The target, dihydrolipoyl dehydrogenase from Eubacteriales (possibly a single domain of it): MDNFKAVYKILTQLEKDMDLPHPQIEKIDHTALGVSENRWMCYMEMMEDCGYIKGASIMTDITGEKTCDCTNIQITLKGLEYLQENSIMRKLFYAARDIKSVTPGI

The starting design, a 75-residue minibinder: SNKEFILKGIEVHFLSRKVMHLDDELHKKLVDTFLDFVEVFEKGMKDKKEVKKIMKRQEVLIKEAKKVVKEAENQ

Here is the predicted structure of the unmutated complex.
């Protein structure tokens, strides 16, 4: 599940870096995540489209190459909510309740 | 058991957030372990060797994280 891992790591790092003037992008760039540059750009676009981040200045040149000015990326309140309450966390909480509900003897 | 595995995975997640600003290296280990757990969970926890491997990591990191959090609360 590389997509969820990448998104979670990006958002977690942006949350951690909220106390800094600029986020530590080198910790979440495509090299750090072990993904292609194009895949990383897709994550940034998808997260911005969903409102999880803002300030991702992604440009596509005439050759089709994408670049990002990522020095001003910020996590949003929606992104913070995603870290705490997403489809994965809901599945985990539901599974934890079902484990209790299937206890034998009742 | 799958019950313990799921509960420890959830605990790792919450502890990662508590140590986020207390211990950078421990925070990174907790996040990585949580994400490895999620991958196995979503695959149905069928690879029991991988479940056992991650569960041992969970146990070690939970113990370390609780110690760090307790020390921070006593400051």
């Amino acid at each position: 599940m590389d997509n969820f891992k990448a998104v979670y790591k990006i958002l977690t790092q942006l949350e951690k870096d909220m106390d800094l003037p600029h986020p530590q992008i080198e910790k979440i760039d495509h090299t750090a995540l072990g993904v292609s540059e194009n895949r990383w750009m897709c994550y940034m676009e998808m997260m911005e489209d969903c409102g999880y981040i803002k300030g991702a200045s992604i440009m596509t040149d005439i050759t089709g190459e994408k670049t990002c000015d990522c020095t001003n990326i910020q996590i949003t309140l929606k992104g913070l909510e995603y870290l705490q309450e997403n489809s994965i966390m809901r599945k985990l909480f539901y599974a934890a309740r079902d484990i209790k509900s299937v206890t034998p003897g009742i | 058991s799958n019950k313990e595995f799921i509960l420890k995975g959830i605990e790792v997640h919450f502890l990662s957030r508590k140590v986020m600003h207390l211990d950078d290296e421990l925070h990174k280990k907790l996040v990585d372990t949580f994400l490895d757990f999620v991958e196995v969970f979503e695959k149905g926890m069928k690879d029991k060797k991988e479940v056992k491997k991650i569960m041992k990591r969970q146990e070690v990191l939970i113990k370390e994280a609780k110690k760090v959090v307790k020390e921070a609360e006593n400051q």

The site was mostly helical and drew on two stretches of the target. One, near the N-terminus, presented Phe4 and Tyr8 alongside charged Lys5, Lys9, Glu15 and Lys16. The other offered a largely nonpolar surface of Ile88, Met89, Leu92, Phe93, Ala95 and Ala96, with Lys91 beside it. The binder met both with its first two helices. Below, residues belong to the binder unless marked as the target's, and each mutant was built on and compared with the incumbent, the best design up to that point. All structures and outcomes here were predicted by a model, and none was measured in an experiment.

The first mutant was Leu7Glu/His27Phe. Leu7, in helix 1, had rested on target Ala96, while His27, in helix 2, only grazed target Thr12 and Lys16. Predicted binding was stronger, and this became the incumbent. Glu7 hardly reached target Ala96, but Phe27 packed against target Lys16, and Met20 gained a backbone hydrogen bond to that lysine. A lysine's hydrocarbon stem can make a good partner for an aromatic ring, although the two mutations were not tested apart.

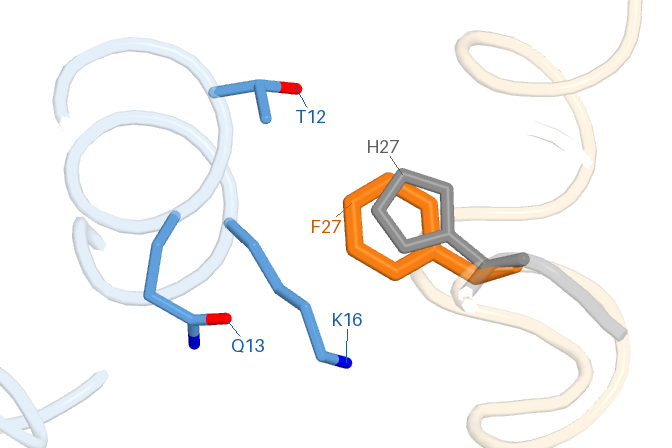
His27Phe near target Thr12, Gln13 and Lys16, with the old side chain gray, the new one orange and target residues blue. These views use one predicted model apiece and draw its polar contacts as dashes; the text counts only contacts that most of the models share.

Ile6Trp changed a helix 1 residue nestled against target Leu92, Ala95 and Ala96. Predicted binding was far weaker. The model could not place the binder with confidence, perhaps because alanines leave helices little room between them for anything as bulky as tryptophan.

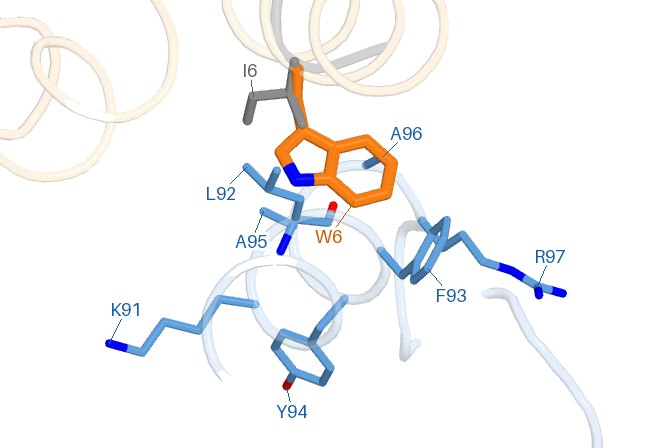
Ile6Trp, laid onto the earlier design's pose, by target Leu92, Ala95 and Ala96.

Leu35Ser replaced a helix 2 side chain spanning target Lys5, Tyr8 and Lys9. The model predicted weaker binding. Ser35 reached only target Lys5, so the small polar group probably left the tyrosine ring and lysine stems less well covered.

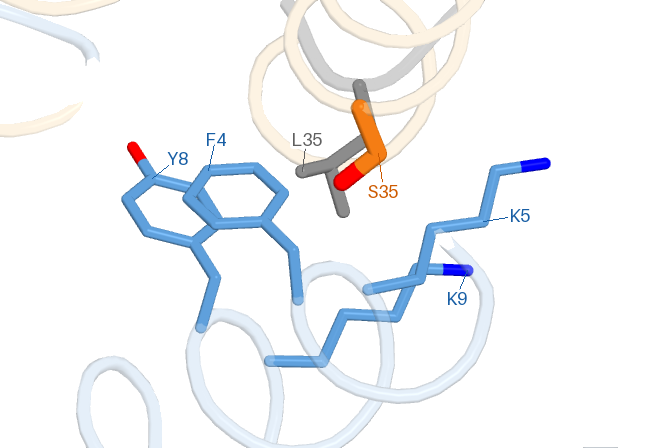
Leu35Ser beside target Phe4, Lys5, Tyr8 and Lys9.

Next came Glu7Asp/Arg17Gln/Asp32Ala/Phe34Leu. Glu7 had skimmed target Ala96, and Arg17 had hydrogen-bonded to target Thr12 and paired with target Glu15. In helix 2, Asp32 had formed a salt bridge with target Lys9, and Phe34 had lain against target Tyr8, Met89 and Leu92. Predicted binding weakened sharply, and no reliable pose emerged. Losing charge pairs while shrinking a central hydrophobic residue could explain this, but the blame could not be divided.

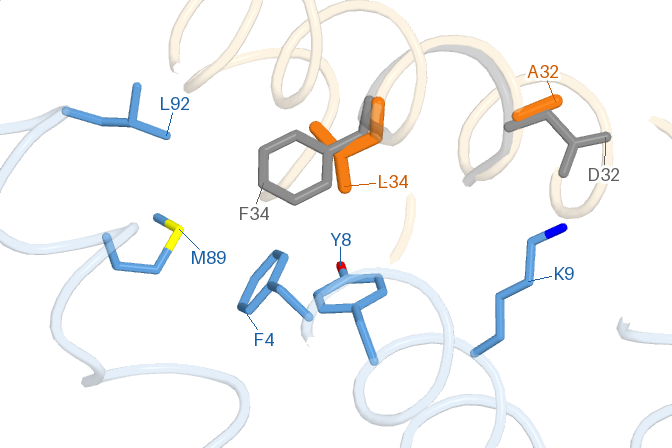
Phe34Leu and Asp32Ala, laid onto the earlier design's pose, near target Tyr8, Lys9, Met89 and Leu92.

Glu7Arg returned to the glutamate at the fringe of target Ala96. Binding was predicted to be stronger, making this the new incumbent. Arg7 hydrogen-bonded to the backbone of target Ala96, and Lys3 to that of target Arg97, although Glu42 lost its salt bridge to target Lys91. Arginine's long reach and hydrogen-bond donors probably suited backbone carbonyls near the end of the target helix, to which glutamate had little to offer.

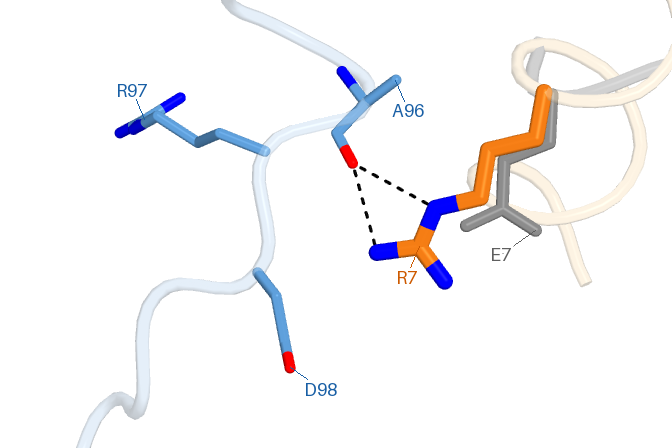
Glu7Arg next to target Ala96, Arg97 and Asp98.

Phe37Glu/Val38Ile altered neighbors in helix 2, the former touching target Leu92 and the latter target Phe4 and Ile88. Much weaker binding was predicted. Ile38 kept valine's partners and added target Leu92, whereas Glu37 found no lasting contact. Putting a charge where a ring had covered a leucine seemed the likelier cost, though crowding by isoleucine could not be excluded.

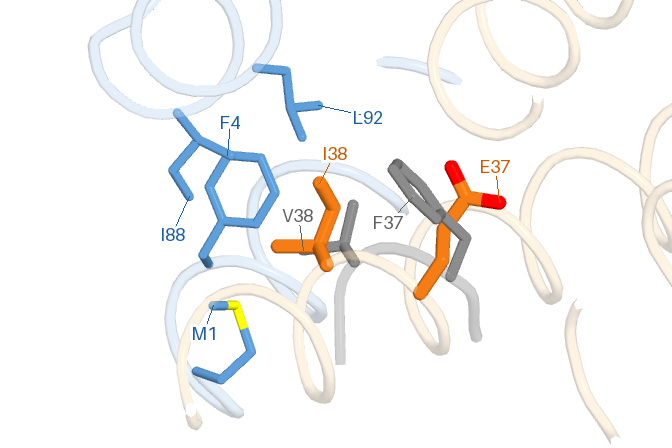
Val38Ile and Phe37Glu facing target Phe4, Ile88 and Leu92.

In Ser16Gln/Lys28Asp, the helix 1 serine had only brushed target Tyr8, and the helix 2 lysine had no steady partner. Predicted binding grew stronger, and the pair was carried forward. Gln16 hydrogen-bonded to target Tyr8, Asp28 lightly touched target Gln13 and Lys27, and Glu42 regained its salt bridge. Glutamine's extra length and an acid near a target lysine were both plausible contributors.

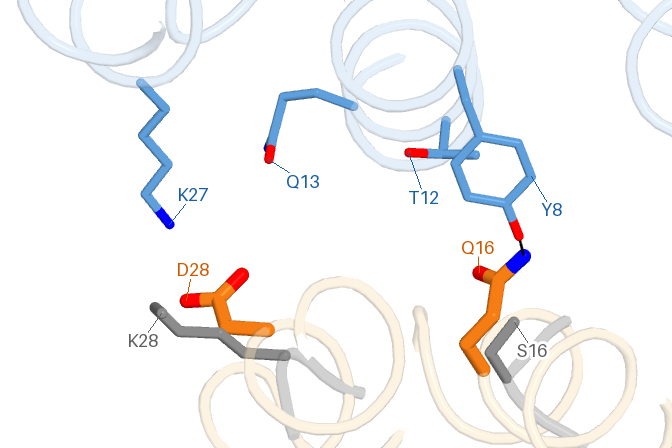
Ser16Gln and Lys28Asp with target Tyr8, Thr12, Gln13 and Lys27.

Ile10Val/His13Tyr lay in the middle of helix 1. Ile10 had contacted target Leu92 and Phe93; His13 had packed on target Tyr8 and Met89 and hydrogen-bonded to target Tyr8 and Gln84. Predicted binding was essentially unchanged, so the incumbent stayed. Val10 kept only target Leu92, while Tyr13 lay against target Met89 and Phe93 without histidine's hydrogen bonds. The gains and losses appeared to cancel.

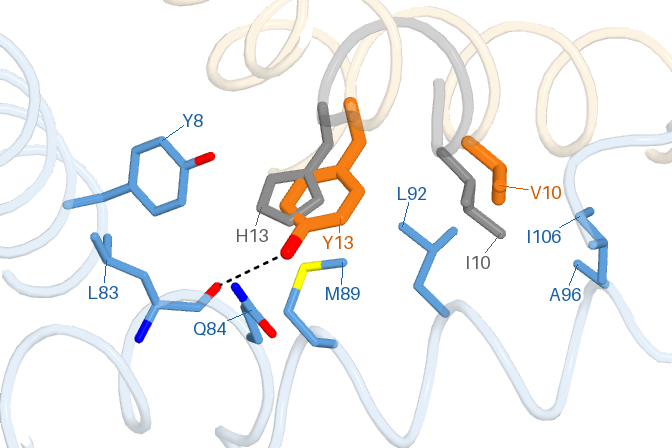
His13Tyr and Ile10Val among target Tyr8, Gln84, Met89 and Leu92.

Met20Tyr/Phe34Leu paired a change at the end of helix 1, where methionine lay along target Glu15 and Lys16, with one at the ring touching target Tyr8 and Leu92. Binding came out far weaker in the prediction, with no trustworthy pose. A stiff tyrosine might have fitted poorly where flexible methionine had lain, or leucine might have underfilled the space at position 34.

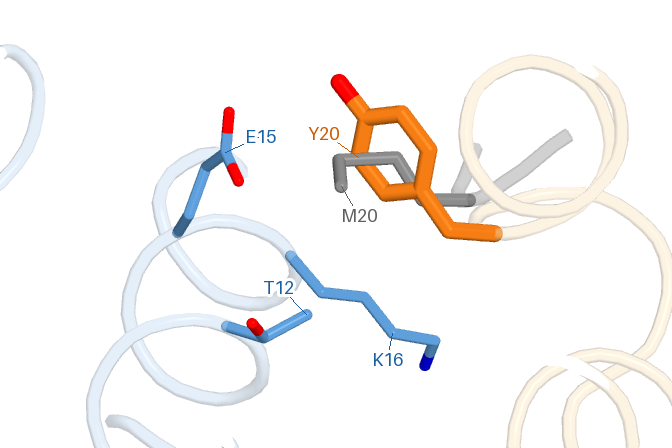
Met20Tyr beside target Thr12, Glu15 and Lys16.

Val31Arg concerned a small helix 2 residue resting on target Tyr8. Predicted binding became weaker. Arg31 still touched that tyrosine and also reached target Lys9, while His13 lost its hydrogen bond to target Gln84. A positive charge beside a lysine may have cost more than the added packing returned.

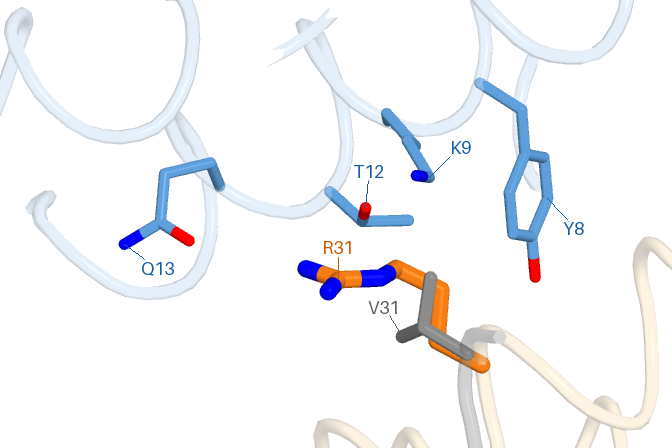
Val31Arg near target Tyr8, Lys9, Thr12 and Gln13.

Arg7Tyr/Phe14Asn/Val38Tyr/Glu39Leu involved both helices. Arg7 had bonded to the backbone of target Ala96, and Phe14 had packed on target Phe93. Val38 had touched target Met1, Phe4 and Ile88, while Glu39 lay against target Met1 and formed a salt bridge with target Lys5. The prediction was for much weaker binding. Tyr7 settled on target Ala96 and Tyr38 on target Phe4, Ile88 and Leu92, but Asn14 and Leu39 had no stable partners. The new packing apparently could not replace the aromatic pairing, salt bridge and hydrogen bond, though no single mutation was isolated.

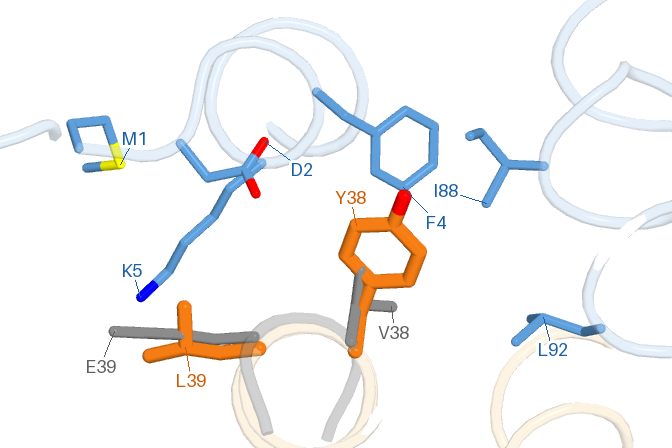
Val38Tyr and Glu39Leu opposite target Met1, Phe4, Lys5, Ile88 and Leu92.

Phe34His changed only the ring that bridged target Tyr8 and Leu92. Predicted binding was far weaker. His34 kept the tyrosine but lost the leucine, and His13 also gave up packing on target Tyr8. A smaller, more polar ring probably could not fill the hydrophobic space between the two stretches of the target.

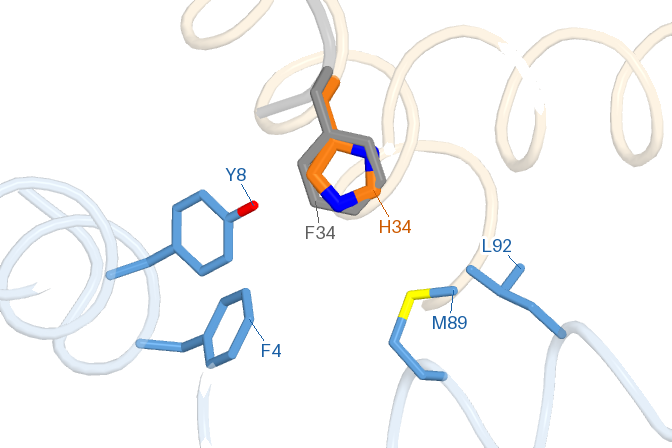
Phe34His amid target Phe4, Tyr8, Met89 and Leu92.

In Leu35Met/Phe37Lys, the leucine had packed on target Phe4, Lys5, Tyr8 and Lys9, and the phenylalanine on target Leu92. Predicted binding became much weaker, and the binder's placement was uncertain. As with Glu37, a charge had replaced the ring over target Leu92, suggesting that this spot needed nonpolar cover. Both mutants carried a second mutation, however, so that remained an inference.

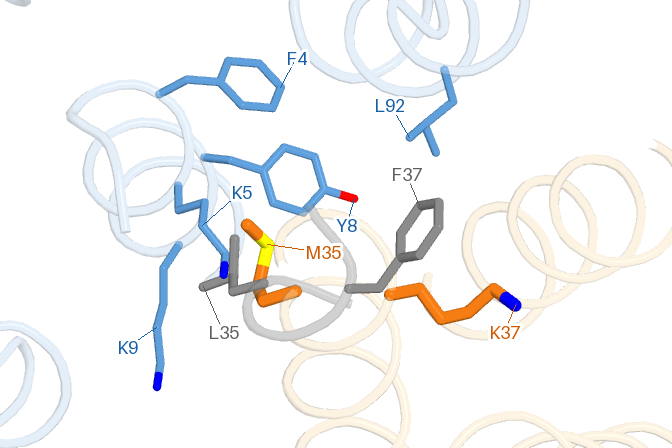
Leu35Met and Phe37Lys by target Phe4, Lys5, Tyr8, Lys9 and Leu92.

Arg7His/Ile10Phe replaced the arginine bonded to the backbone of target Ala96 and the isoleucine on target Leu92 and Phe93. The model gave far weaker binding. His7 made no persistent contact. Phe10 added target Met89 to isoleucine's partners, but Phe14 lost target Phe93. Histidine may have been too short, and the new ring may have crowded its neighbors.

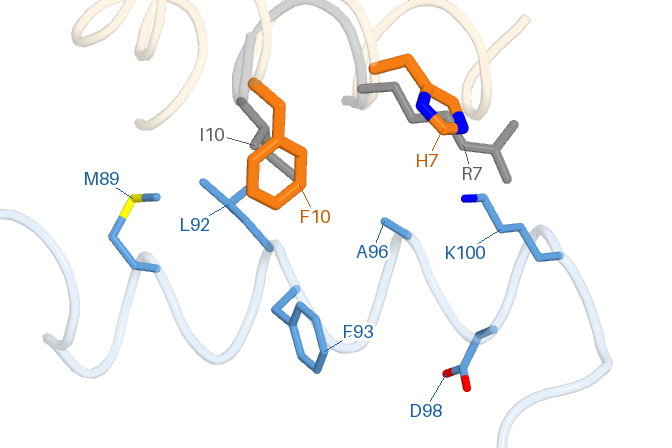
Ile10Phe and Arg7His near target Met89, Leu92, Phe93 and Ala96.

Phe34Leu/Glu39Val exchanged the ring on target Tyr8 and Leu92 and the acid that touched target Met1 and paired with target Lys5. Binding was predicted to be much weaker. Leu34 reached only the tyrosine, as His34 had, and Val39 touched target Asp2 and Lys5 without a salt bridge. His13 also lost its hydrogen bonds. New charge pairs from Asp28 and Asp36 seemingly could not offset a loosened center.

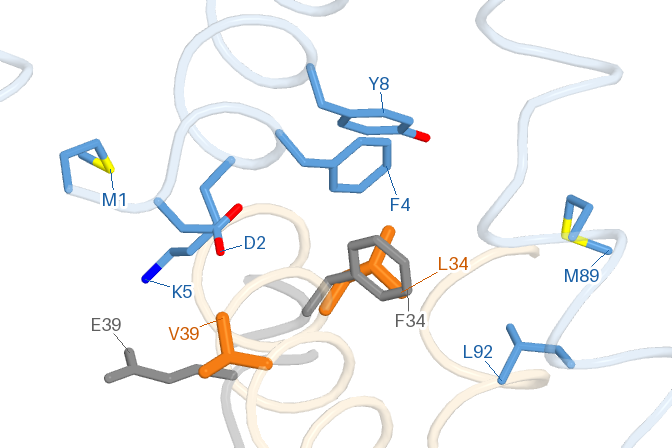
Phe34Leu and Glu39Val with target Asp2, Lys5, Tyr8 and Leu92.

Phe34Ile put a branched aliphatic residue in place of the same contact with target Tyr8 and Leu92. Far weaker binding was predicted, and the model settled on no convincing pose. Taken with the histidine and leucine mutants, this suggested that neither a ring nor hydrophobicity sufficed alone: the position seemed to need phenylalanine's combination of size, flatness and nonpolar surface.

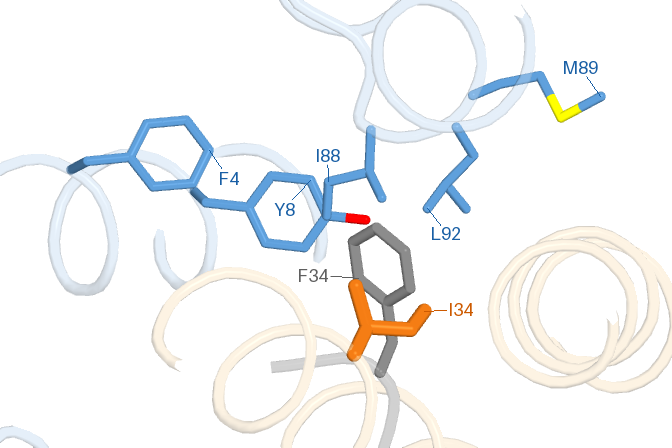
Phe34Ile surrounded by target Phe4, Tyr8, Ile88, Met89 and Leu92.

Ile10Val/His13Tyr/Arg17Lys/Met55Glu revisited the isoleucine on target Leu92 and Phe93 and the histidine against target Tyr8, Gln84 and Met89. Arg17 had paired with target Glu15 and packed on target Gln84, while Met55, in helix 3, had no regular target contact. Predicted binding was stronger, and all four mutations entered the incumbent. Val10 stayed on target Leu92. Tyr13 packed on target Tyr8, Met89 and Phe93 and hydrogen-bonded to the backbone of target Leu83. Lys17 kept the salt bridge, and Asp28 formed one with target Lys27. Since the first two mutations alone had been neutral, the gain apparently required Arg17Lys, Met55Glu or both. Slimmer lysine may have given the tyrosine room; Glu55 stayed clear of the target, so contacts could not explain any part it played.

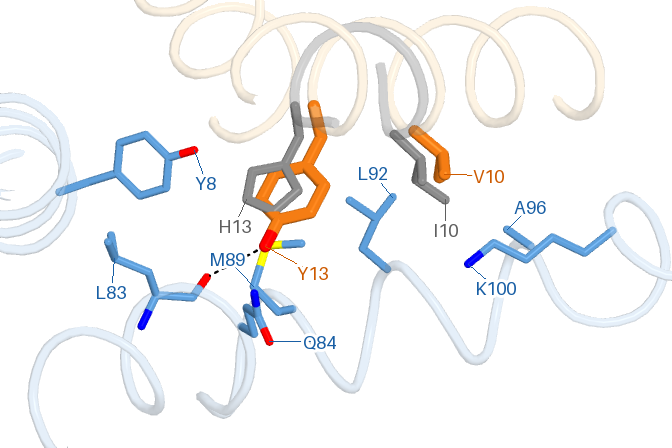
His13Tyr and Ile10Val near target Tyr8, Leu83, Met89 and Leu92.

Tyr13His/Gln16Ser/Lys17Arg/Glu42Gln restored three starting residues and neutralized an acid in helix 2. Tyr13 had engaged target Tyr8, Leu83, Met89 and Phe93, Gln16 target Tyr8, and Lys17 target Glu15; Glu42 had touched target Met1 and paired with target Lys91. Predicted binding weakened greatly. His13 packed on target Met89 and hydrogen-bonded to target Tyr8, and Arg17 kept the salt bridge, but Ser16 had no steady contact and Gln42 merely skimmed target Ile88. Thinner packing around target Tyr8 and Phe93 and the lost charge pair may all have contributed.

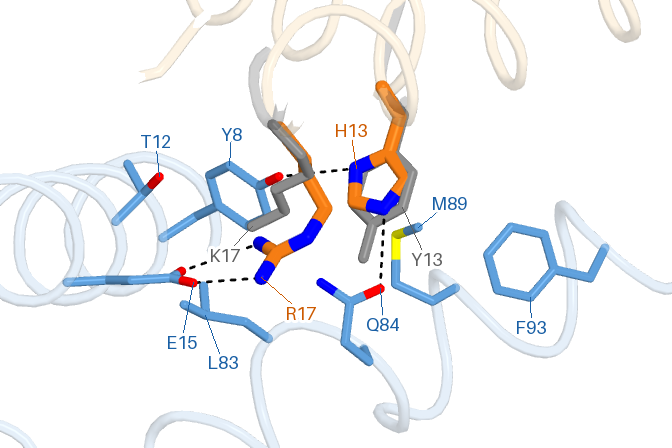
Tyr13His and Lys17Arg with target Tyr8, Glu15, Leu83, Met89 and Phe93.

The best design overall was therefore the incumbent left by Ile10Val/His13Tyr/Arg17Lys/Met55Glu, which also carried Arg7, Gln16, Phe27 and Asp28. Its interface was modelled with confidence, and its predicted binding was far stronger than that of the start.

Its sequence: SNKEFIRKGVEVYFLQKKVMHLDDELFDKLVDTFLDFVEVFEKGMKDKKEVKKIEKRQEVLIKEAKKVVKEAENQ

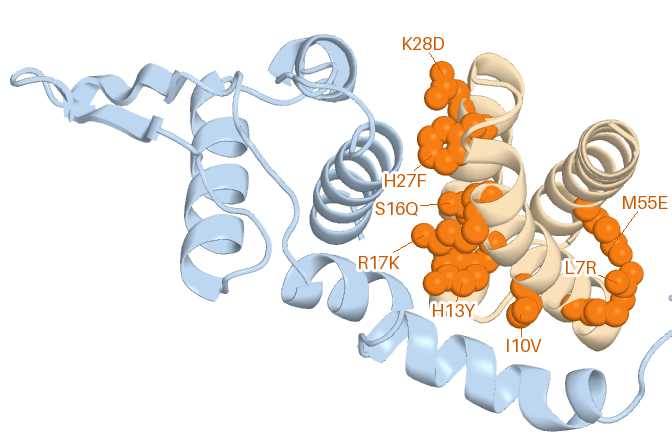
The whole final complex, with the target pale blue, the binder pale orange and side chains differing from the start shown as orange spheres.

For this target, the predictions favored a closely fitted hydrophobic center over target Tyr8, Met89, Leu92 and Phe93. The clearest evidence was for Phe34, with single mutations also supporting Ile6 against the target's alanines and nonpolar Val31 and Leu35 on target Tyr8. Combined mutations pointed, less directly, to aromatic rings at 14 and 37, compact aliphatic residues at 10 and 38, and Tyr13 accompanied by Lys17 and Glu55.

Around that center, the predictions favored arginine at 7, which lay against target Ile99 in the final model, and designs with Gln16 reaching target Tyr8 and Phe27 on target Lys16. Complementary charges lined the rim: Asp24, Asp28, Asp32, Asp36, Glu39 and Glu42 faced target lysines, and Lys17 faced target Glu15, though these pairs were not tested individually. The changes to avoid, by the same predictions, were shrinking Phe34 or Leu35, adding bulk at 6, placing a positive charge at 31 and, more tentatively, putting a charge at 37 or stripping charges from the rim.